# Side-chain substitutions in a minibinder against a molybdate transport regulator

The binder covers a surface of the Acidaminobacter molybdate transport system regulatory protein made of an N-terminal strand and, beside it, a largely hydrophobic helical face with charged residues at its rim. None of these designs has been made or assayed, so all structures and outcomes are computed.

Target sequence: MEAQFKIWLGDEGEKILGNGPVALLKGIEATGSLSASSRQMGMSYSKAWHVVRRLERHLGLSLVVKRVGGSKGGGATLTPEAHELIRRYEAMCAEVEKFAAQAYDRHLGQWLEGRPAQE

Starting binder sequence: DEERREIISAIRAFLKDLADAFSKDESFNIVEDVRIRVTLDDDGDRFIATLSIRIAGANGTTLVLSFQFTLDVSD

In silico complex, binder last:
């Protein structure tokens, strides 16, 4: 028996912000590179940019600044708005998970523990 | 079959209680509908349930907070 949760924010059935886009942004922060972050997630560079730009359009924020080449080559950094978005998203998820854990235990966890083993 | 109905009922109660907790939390401004959907896969071993809550944004945007719960009872 296995229970899993997913949390996301959407608009008109379209997923806008969730664990995927946040992981992409955090990967940019960690590596300094959208290309490196996209490879870690198994997506193309082009798709990674689409994810970022779609998020920026829906929120009306600038999240990632590309740096055109220099002495160490090009890269990408997060804006202060991106850092704030990640912090707020993760705080929201933590609060949701807290409520969900309590409700799961009351309605399912105790009841499921008391059931006979299946198979 | 009766067992699966009981599991579905418990999942709906869980999600309803979660939705009620959000409605009481002043940090969330729920403007519109709360929706709960529970489905089974074709084998009847995996329950997929979604709670959707419409949240009004300060900038006139409306977002849907989605919570998907998956319970696999095949083990």
């Amino acid at each position: 028996m296995e229970a899993q949760f997913k949390i996301w924010l959407g608009d008109e059935g379209e997923k806008i912000l969730g664990n995927g886009p946040v992981a992409l942004l955090k990967g940019i922060e960690a590596t300094g590179s959208l290309s490196a972050s996209s490879r870690q997630m198994g997506m193309s560079y082009s798709k990674a940019w689409h994810v970022v730009r779609r998020l920026e359009r829906h929120l009306g924020l600038s999240l990632v600044v590309k740096r055109v080449g220099g002495s160490k080559g090009g890269g990408a950094t997060l804006t202060p708005e991106a850092h704030e978005l990640i912090r707020r998203y993760e705080a929201m998820c933590a609060e949701v998970e807290k409520f969900a854990a309590q409700a799961y235990d009351r309605h399912l966890g105790q009841w499921l523990e008391g059931r006979p083993a299946q198979e | 079959d009766e067992e699966r109905r009981e599991i579905i009922s418990a999942i709906r109660a869980f999600l309803k209680d979660l939705a009620d907790a959000f409605s009481k939390d002043e940090s969330f401004n729920i403007v519109e509908d709360v929706r709960i959907r529970v489905t089974l896969d074709d084998d009847g071993d995996r329950f997929i349930a979604t709670l959707s809550i419409r949240i009004a944004g300060a900038n006139g945007t409306t977002l849907v907070l989605s919570f998907q719960f998956t319970l696999d009872v095949s083990d």

The third strand of the 75-residue binder pairs with the target strand through backbone hydrogen bonds to target E2, Q4, K6, W8 and G10. Its first helix and the following loop lie along the target from M92 to R115. Each step alters the working design, meaning the best binder so far, and is compared with it. Substitutions carry forward only where stated.

## The helical face and the paired strand

Step 1, F14->Y + L18->A + F69->Y, comes out far behind in the prediction, with no reliable placement of the binder. In the working design, F14 and F69 both meet target Y104 and L108, while L18 covers target F99. Added hydroxyls may suit this nonpolar core poorly, and alanine may leave a gap, but the effects cannot be separated.

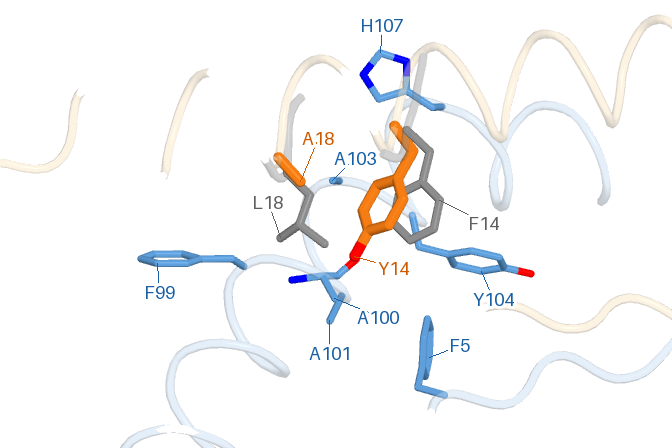
F14->Y + L18->A overlaid on the earlier pose near target F99, Y104 and H107, with old side chains gray, new ones orange and target residues blue. In every panel, a dashed line is a polar contact in that particular model; a bond that most other predictions lack is treated as absent in the text.

Step 2 makes I11->D + L65->P + Q68->E, and the modelled interface deteriorates sharply, leaving the pose uncertain. The original residues contact target L108, L9 with M92, and W8, respectively. Aspartate probably brings charge into a hydrophobic patch, and proline could distort the pairing strand.

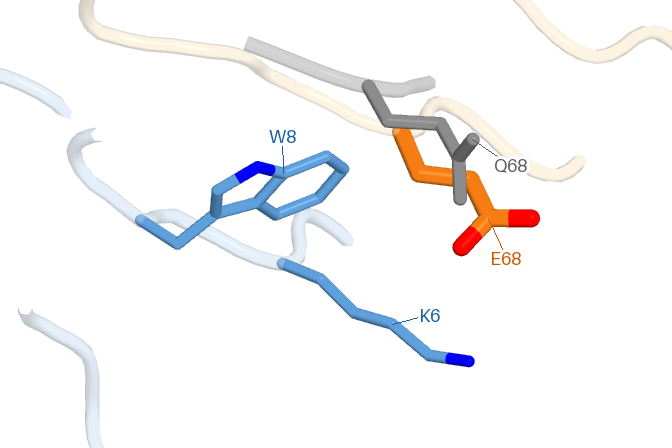
Q68->E beside target K6 and W8.

With S23->M + S66->H + F67->L in step 3, computed binding is about unchanged. Binder position 23 has no stable partner either way, and H66 keeps serine's backbone bond and contact with target W8. Leucine at 67 retains target F5 and I7 but no longer reaches V96 and A100.

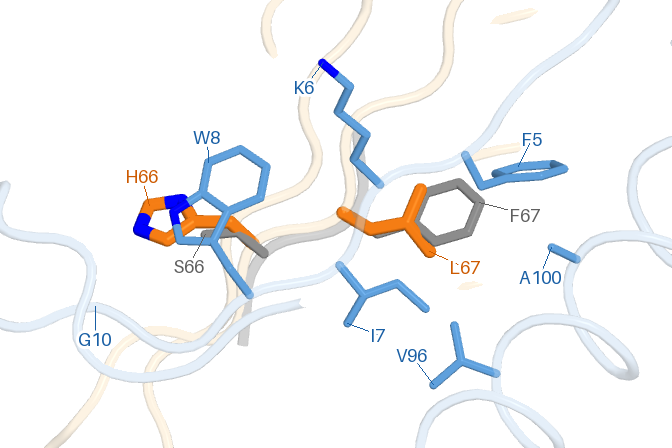
S66->H + F67->L among target F5, I7, W8, V96 and A100.

Step 4, D17->E, is expected neither to help nor to hurt. The longer acid preserves the salt bridge to target R106 and hydrogen bond to H107, which may explain the tolerance, and it also reaches target F99. Elsewhere, contacts form with target H58 and L59, while binder L65 leaves target M92.

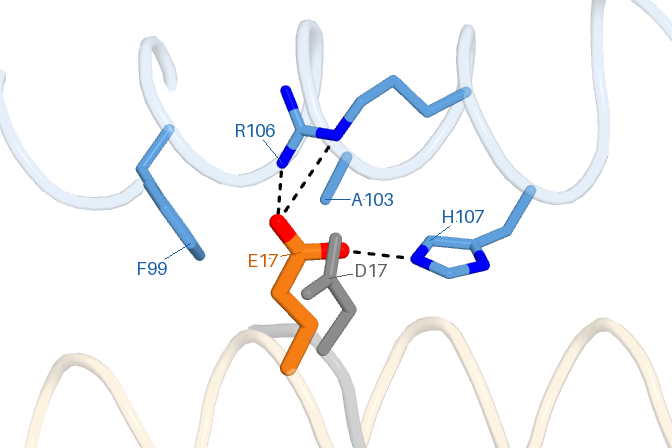
D17->E with target F99, R106 and H107.

In step 5, E6->Q + F14->Q + F69->R sends computed binding far down, and no dependable pose emerges. Binder E6 originally rests against target W111, and both phenylalanines against target Y104 and L108. Exchanging these rings for polar and charged groups is the likeliest cause.

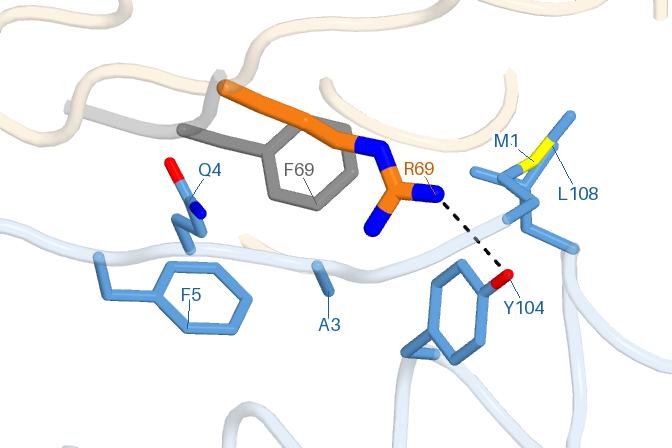
F69->R near target A3, Y104 and L108.

Step 6, E3->F, comes out about level in the prediction. A salt bridge to target R115 gives way to ring contact with target W111, apparently an even trade at this end of the helix.

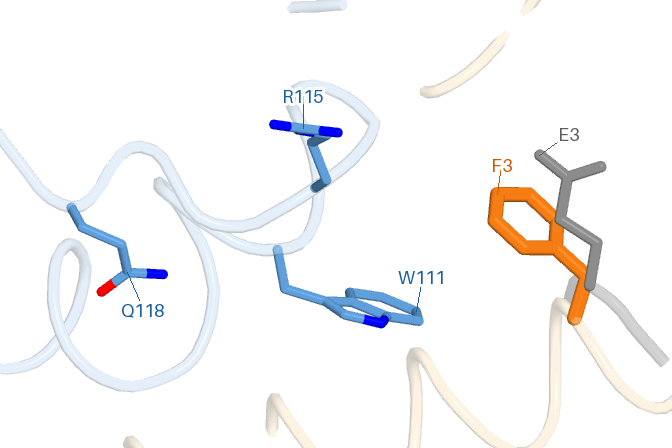
E3->F beside target W111 and R115.

## Along the binder's third strand

Step 7, L18->K + L63->V + S66->T, is expected to give a much weaker binder, whose position is unresolved. Before substitution, L18 contacts target F99, S66 lies against target W8, and L63 only grazes target L9, G10 and D11. Lysine's charge plausibly disturbs the hydrophobic seam, though the other changes may contribute.

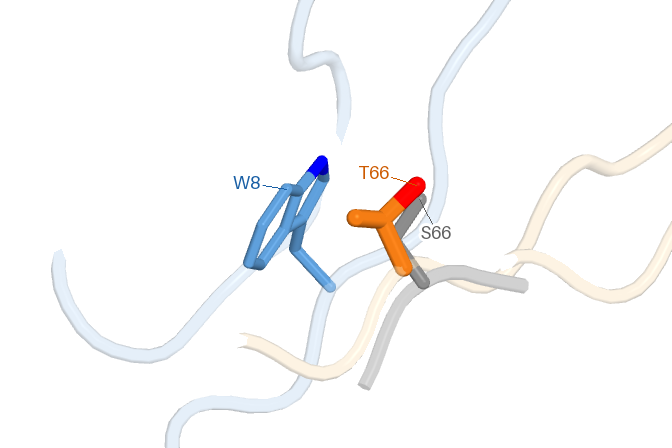
S66->T overlaid on the earlier pose, next to target W8.

After F22->R + L63->Q + V73->M in step 8, computed binding goes down and the complex cannot be placed with confidence. In the working design, F22 touches target V96 and V73 touches target M1. Arginine and glutamine may be poor partners for target V96 and L9, both nonpolar.

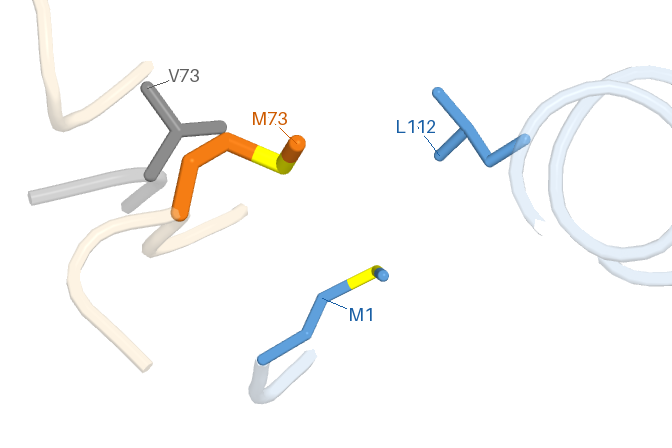
V73->M near target M1 and L112.

Step 9 introduces L63->F + S66->H + T70->L, and the modelled interface improves greatly. Where leucine made only glancing contact, F63 settles against target L9, I16, H58 and L59. Binder H66 and L70 preserve the backbone bonds to target W8 and Q4. Binder R54 gains a salt bridge to target D11 and binder F28 reaches target V96, while binder A10 and I11 leave target L108. The larger ring probably fills an underused pocket, although no variant tests it alone. All three substitutions enter the working design.

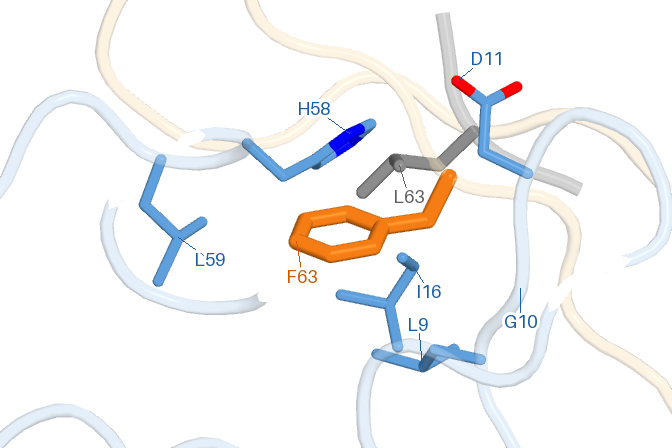
L63->F among target L9, I16, H58 and L59.

## The first helix and the neighbouring core

Step 10, F14->M + D17->E + L18->T, is expected to hurt. Methionine gains target F5 but loses A100 and H107, whereas binder E17 and T18 keep their positions' earlier partners. The salt bridge to target D11 disappears, as does the contact between binder F63 and target I16. A flexible methionine may fill the core less well than a ring, but the blame could be shared.

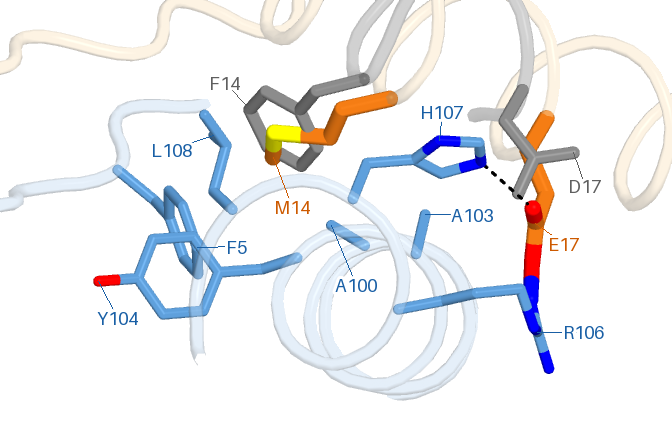
F14->M + D17->E with target F5, A100, R106 and H107.

In step 11, E3->Q + D17->T + F22->R falls far behind in the prediction and yields no trustworthy pose. It removes the acids that pair with target R115 and R106, along with the ring covering target V96 and F99. Since the R115 bridge is dispensable in step 6, the changes at binder positions 17 and 22 are the stronger suspects.

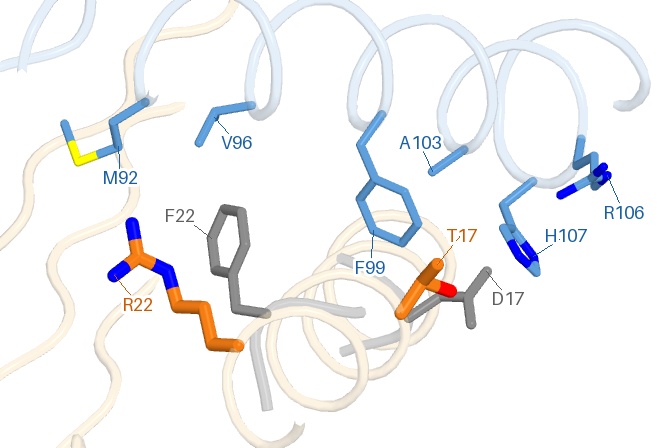
D17->T + F22->R near target V96, F99, R106 and H107.

Step 12 applies F67->L alone, and computed binding drops steeply. Leucine keeps target F5, I7 and V96 but loses A100. Binder R54 also parts from target D11, and binder F63 from target H58. The same substitution is tolerated in step 3, so its cost seems to depend on the surrounding sequence, and local contacts do not fully explain it.

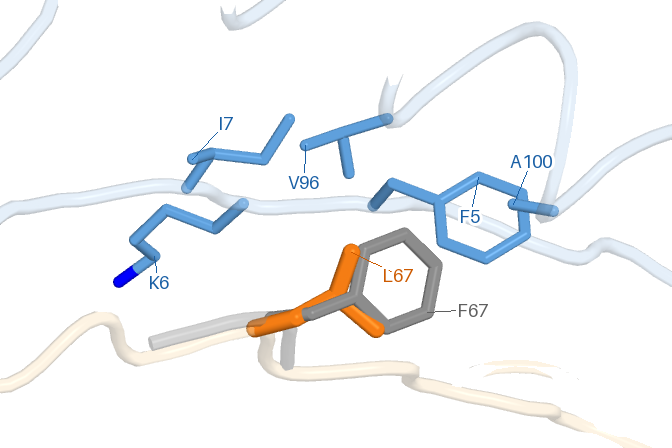
F67->L among target F5, I7, V96 and A100.

Step 13, A21->S, comes out ahead in the prediction and joins the working design. Both small side chains touch target F99, and no new hydrogen bond appears, so the contacts leave the gain unexplained.

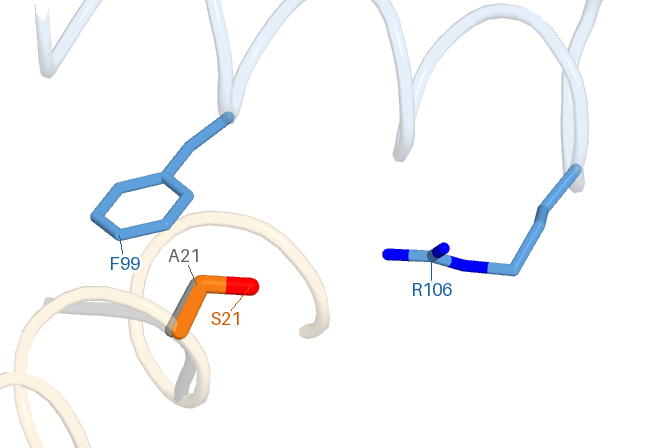
A21->S near target F99 and R106.

## The loop, the charged rim and the core

With F28->V + H66->Y + F67->L in step 14, the modelled interface deteriorates severely. Binder F28 spans target M92, E95, V96 and F99, whereas valine finds no lasting partner, and L67 merely brushes the target. Y66 keeps target W8 and adds G10, which seemingly cannot offset the loss of both phenylalanines.

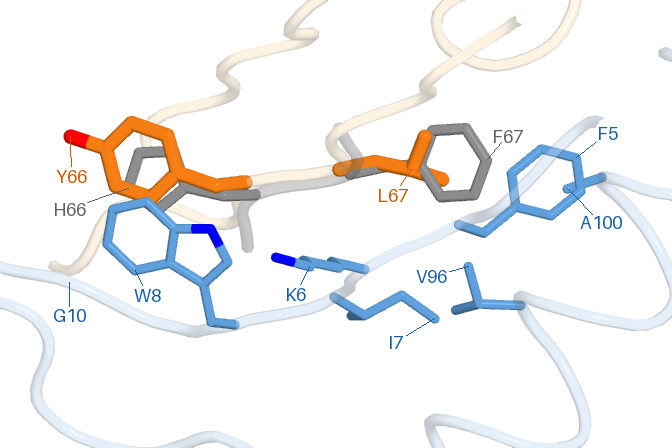
H66->Y + F67->L with target F5, I7, W8, G10 and V96.

Step 15, F14->M + D17->E + R54->D, is expected to make a weaker binder. Methionine again loses target A100, while glutamate maintains the polar links to target R106 and H107. Aspartate at 54 cannot form the salt bridge to target D11 and may repel it. Either the lost ring or the reversed charge could account for the decline.

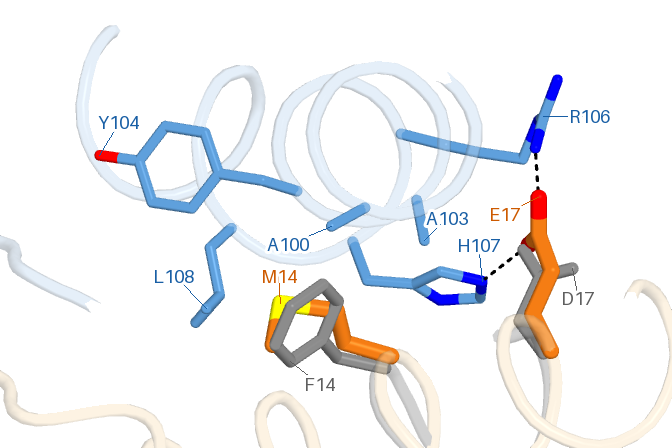
F14->M + D17->E beside target A100, Y104, R106 and H107.

Step 16 combines A10->G + D17->E + L18->T, and computed binding goes down by a wide margin. Glycine gives up target W111, and threonine holds target A100 but loses F99. Binder E17 keeps its polar partners. Glycine and threonine also favor helices less than the residues they replace, which may compound the lost packing.

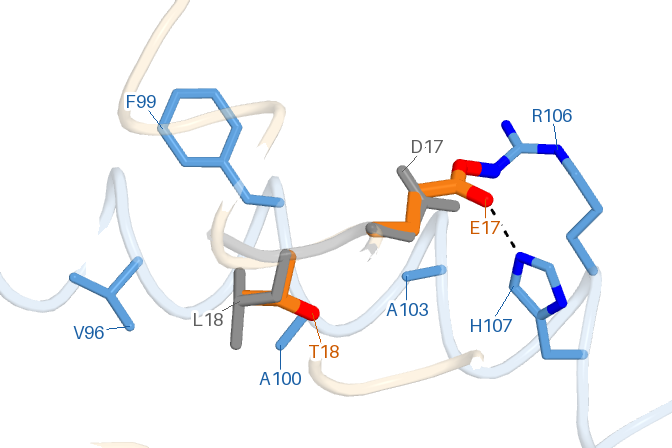
D17->E + L18->T near target F99, A100, R106 and H107.

Step 17 makes F67->L in the design carrying S21, and it comes out far behind in the prediction. Leucine retains target F5 and I7 but loses V96 and A100, and binder T62 loses its backbone hydrogen bond to target H58. With step 12, this suggests that designs bearing the step 9 substitutions rely on the ring to link the target's strand and helix.

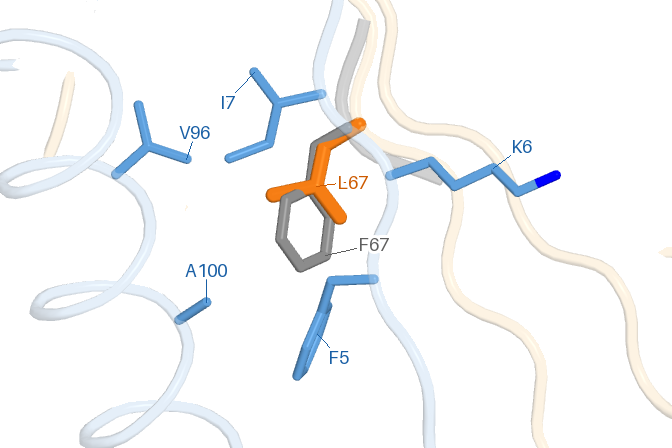
F67->L with target F5, I7, V96 and A100.

## The interface as a whole

The best design carries A21->S + L63->F + S66->H + T70->L and is expected to be a much stronger binder than the starting one.

Final binder sequence: DEERREIISAIRAFLKDLADSFSKDESFNIVEDVRIRVTLDDDGDRFIATLSIRIAGANGTTFVLHFQFLLDVSD

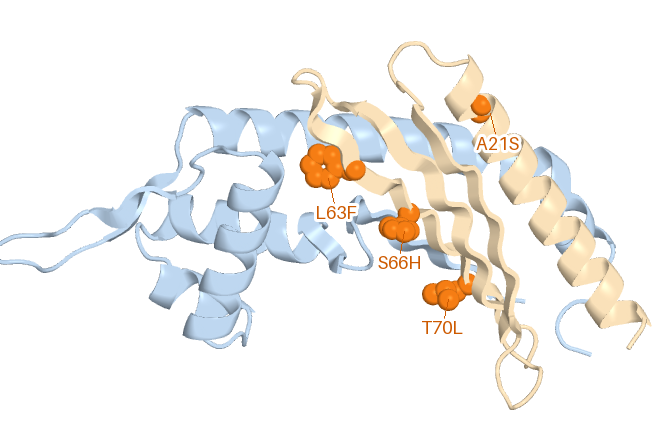
The final complex, with the target pale blue, the binder pale orange and side chains that differ from the start as orange spheres.

The predictions favor a binder strand that pairs with the target from E2 to G10, supported by large hydrophobic side chains. Binder F63 occupies the pocket by target L9 and L59, F67 bridges strand and helix, and F14 and F69 meet target Y104 and L108. Binder L18, F22 and F28 cover the patch around target V96 and F99. At the rim, the predictions favor either acid at binder position 17 for target R106, arginine at 54 for target D11, and serine over alanine at 21, while position 3 accepts an acid or a ring.

They argue against shrinking F67 in the improved interface. On the less direct evidence of combined substitutions, they also disfavor polar, charged or smaller residues at the other hydrophobic positions, proline in the pairing strand and glycine in the contacting helix.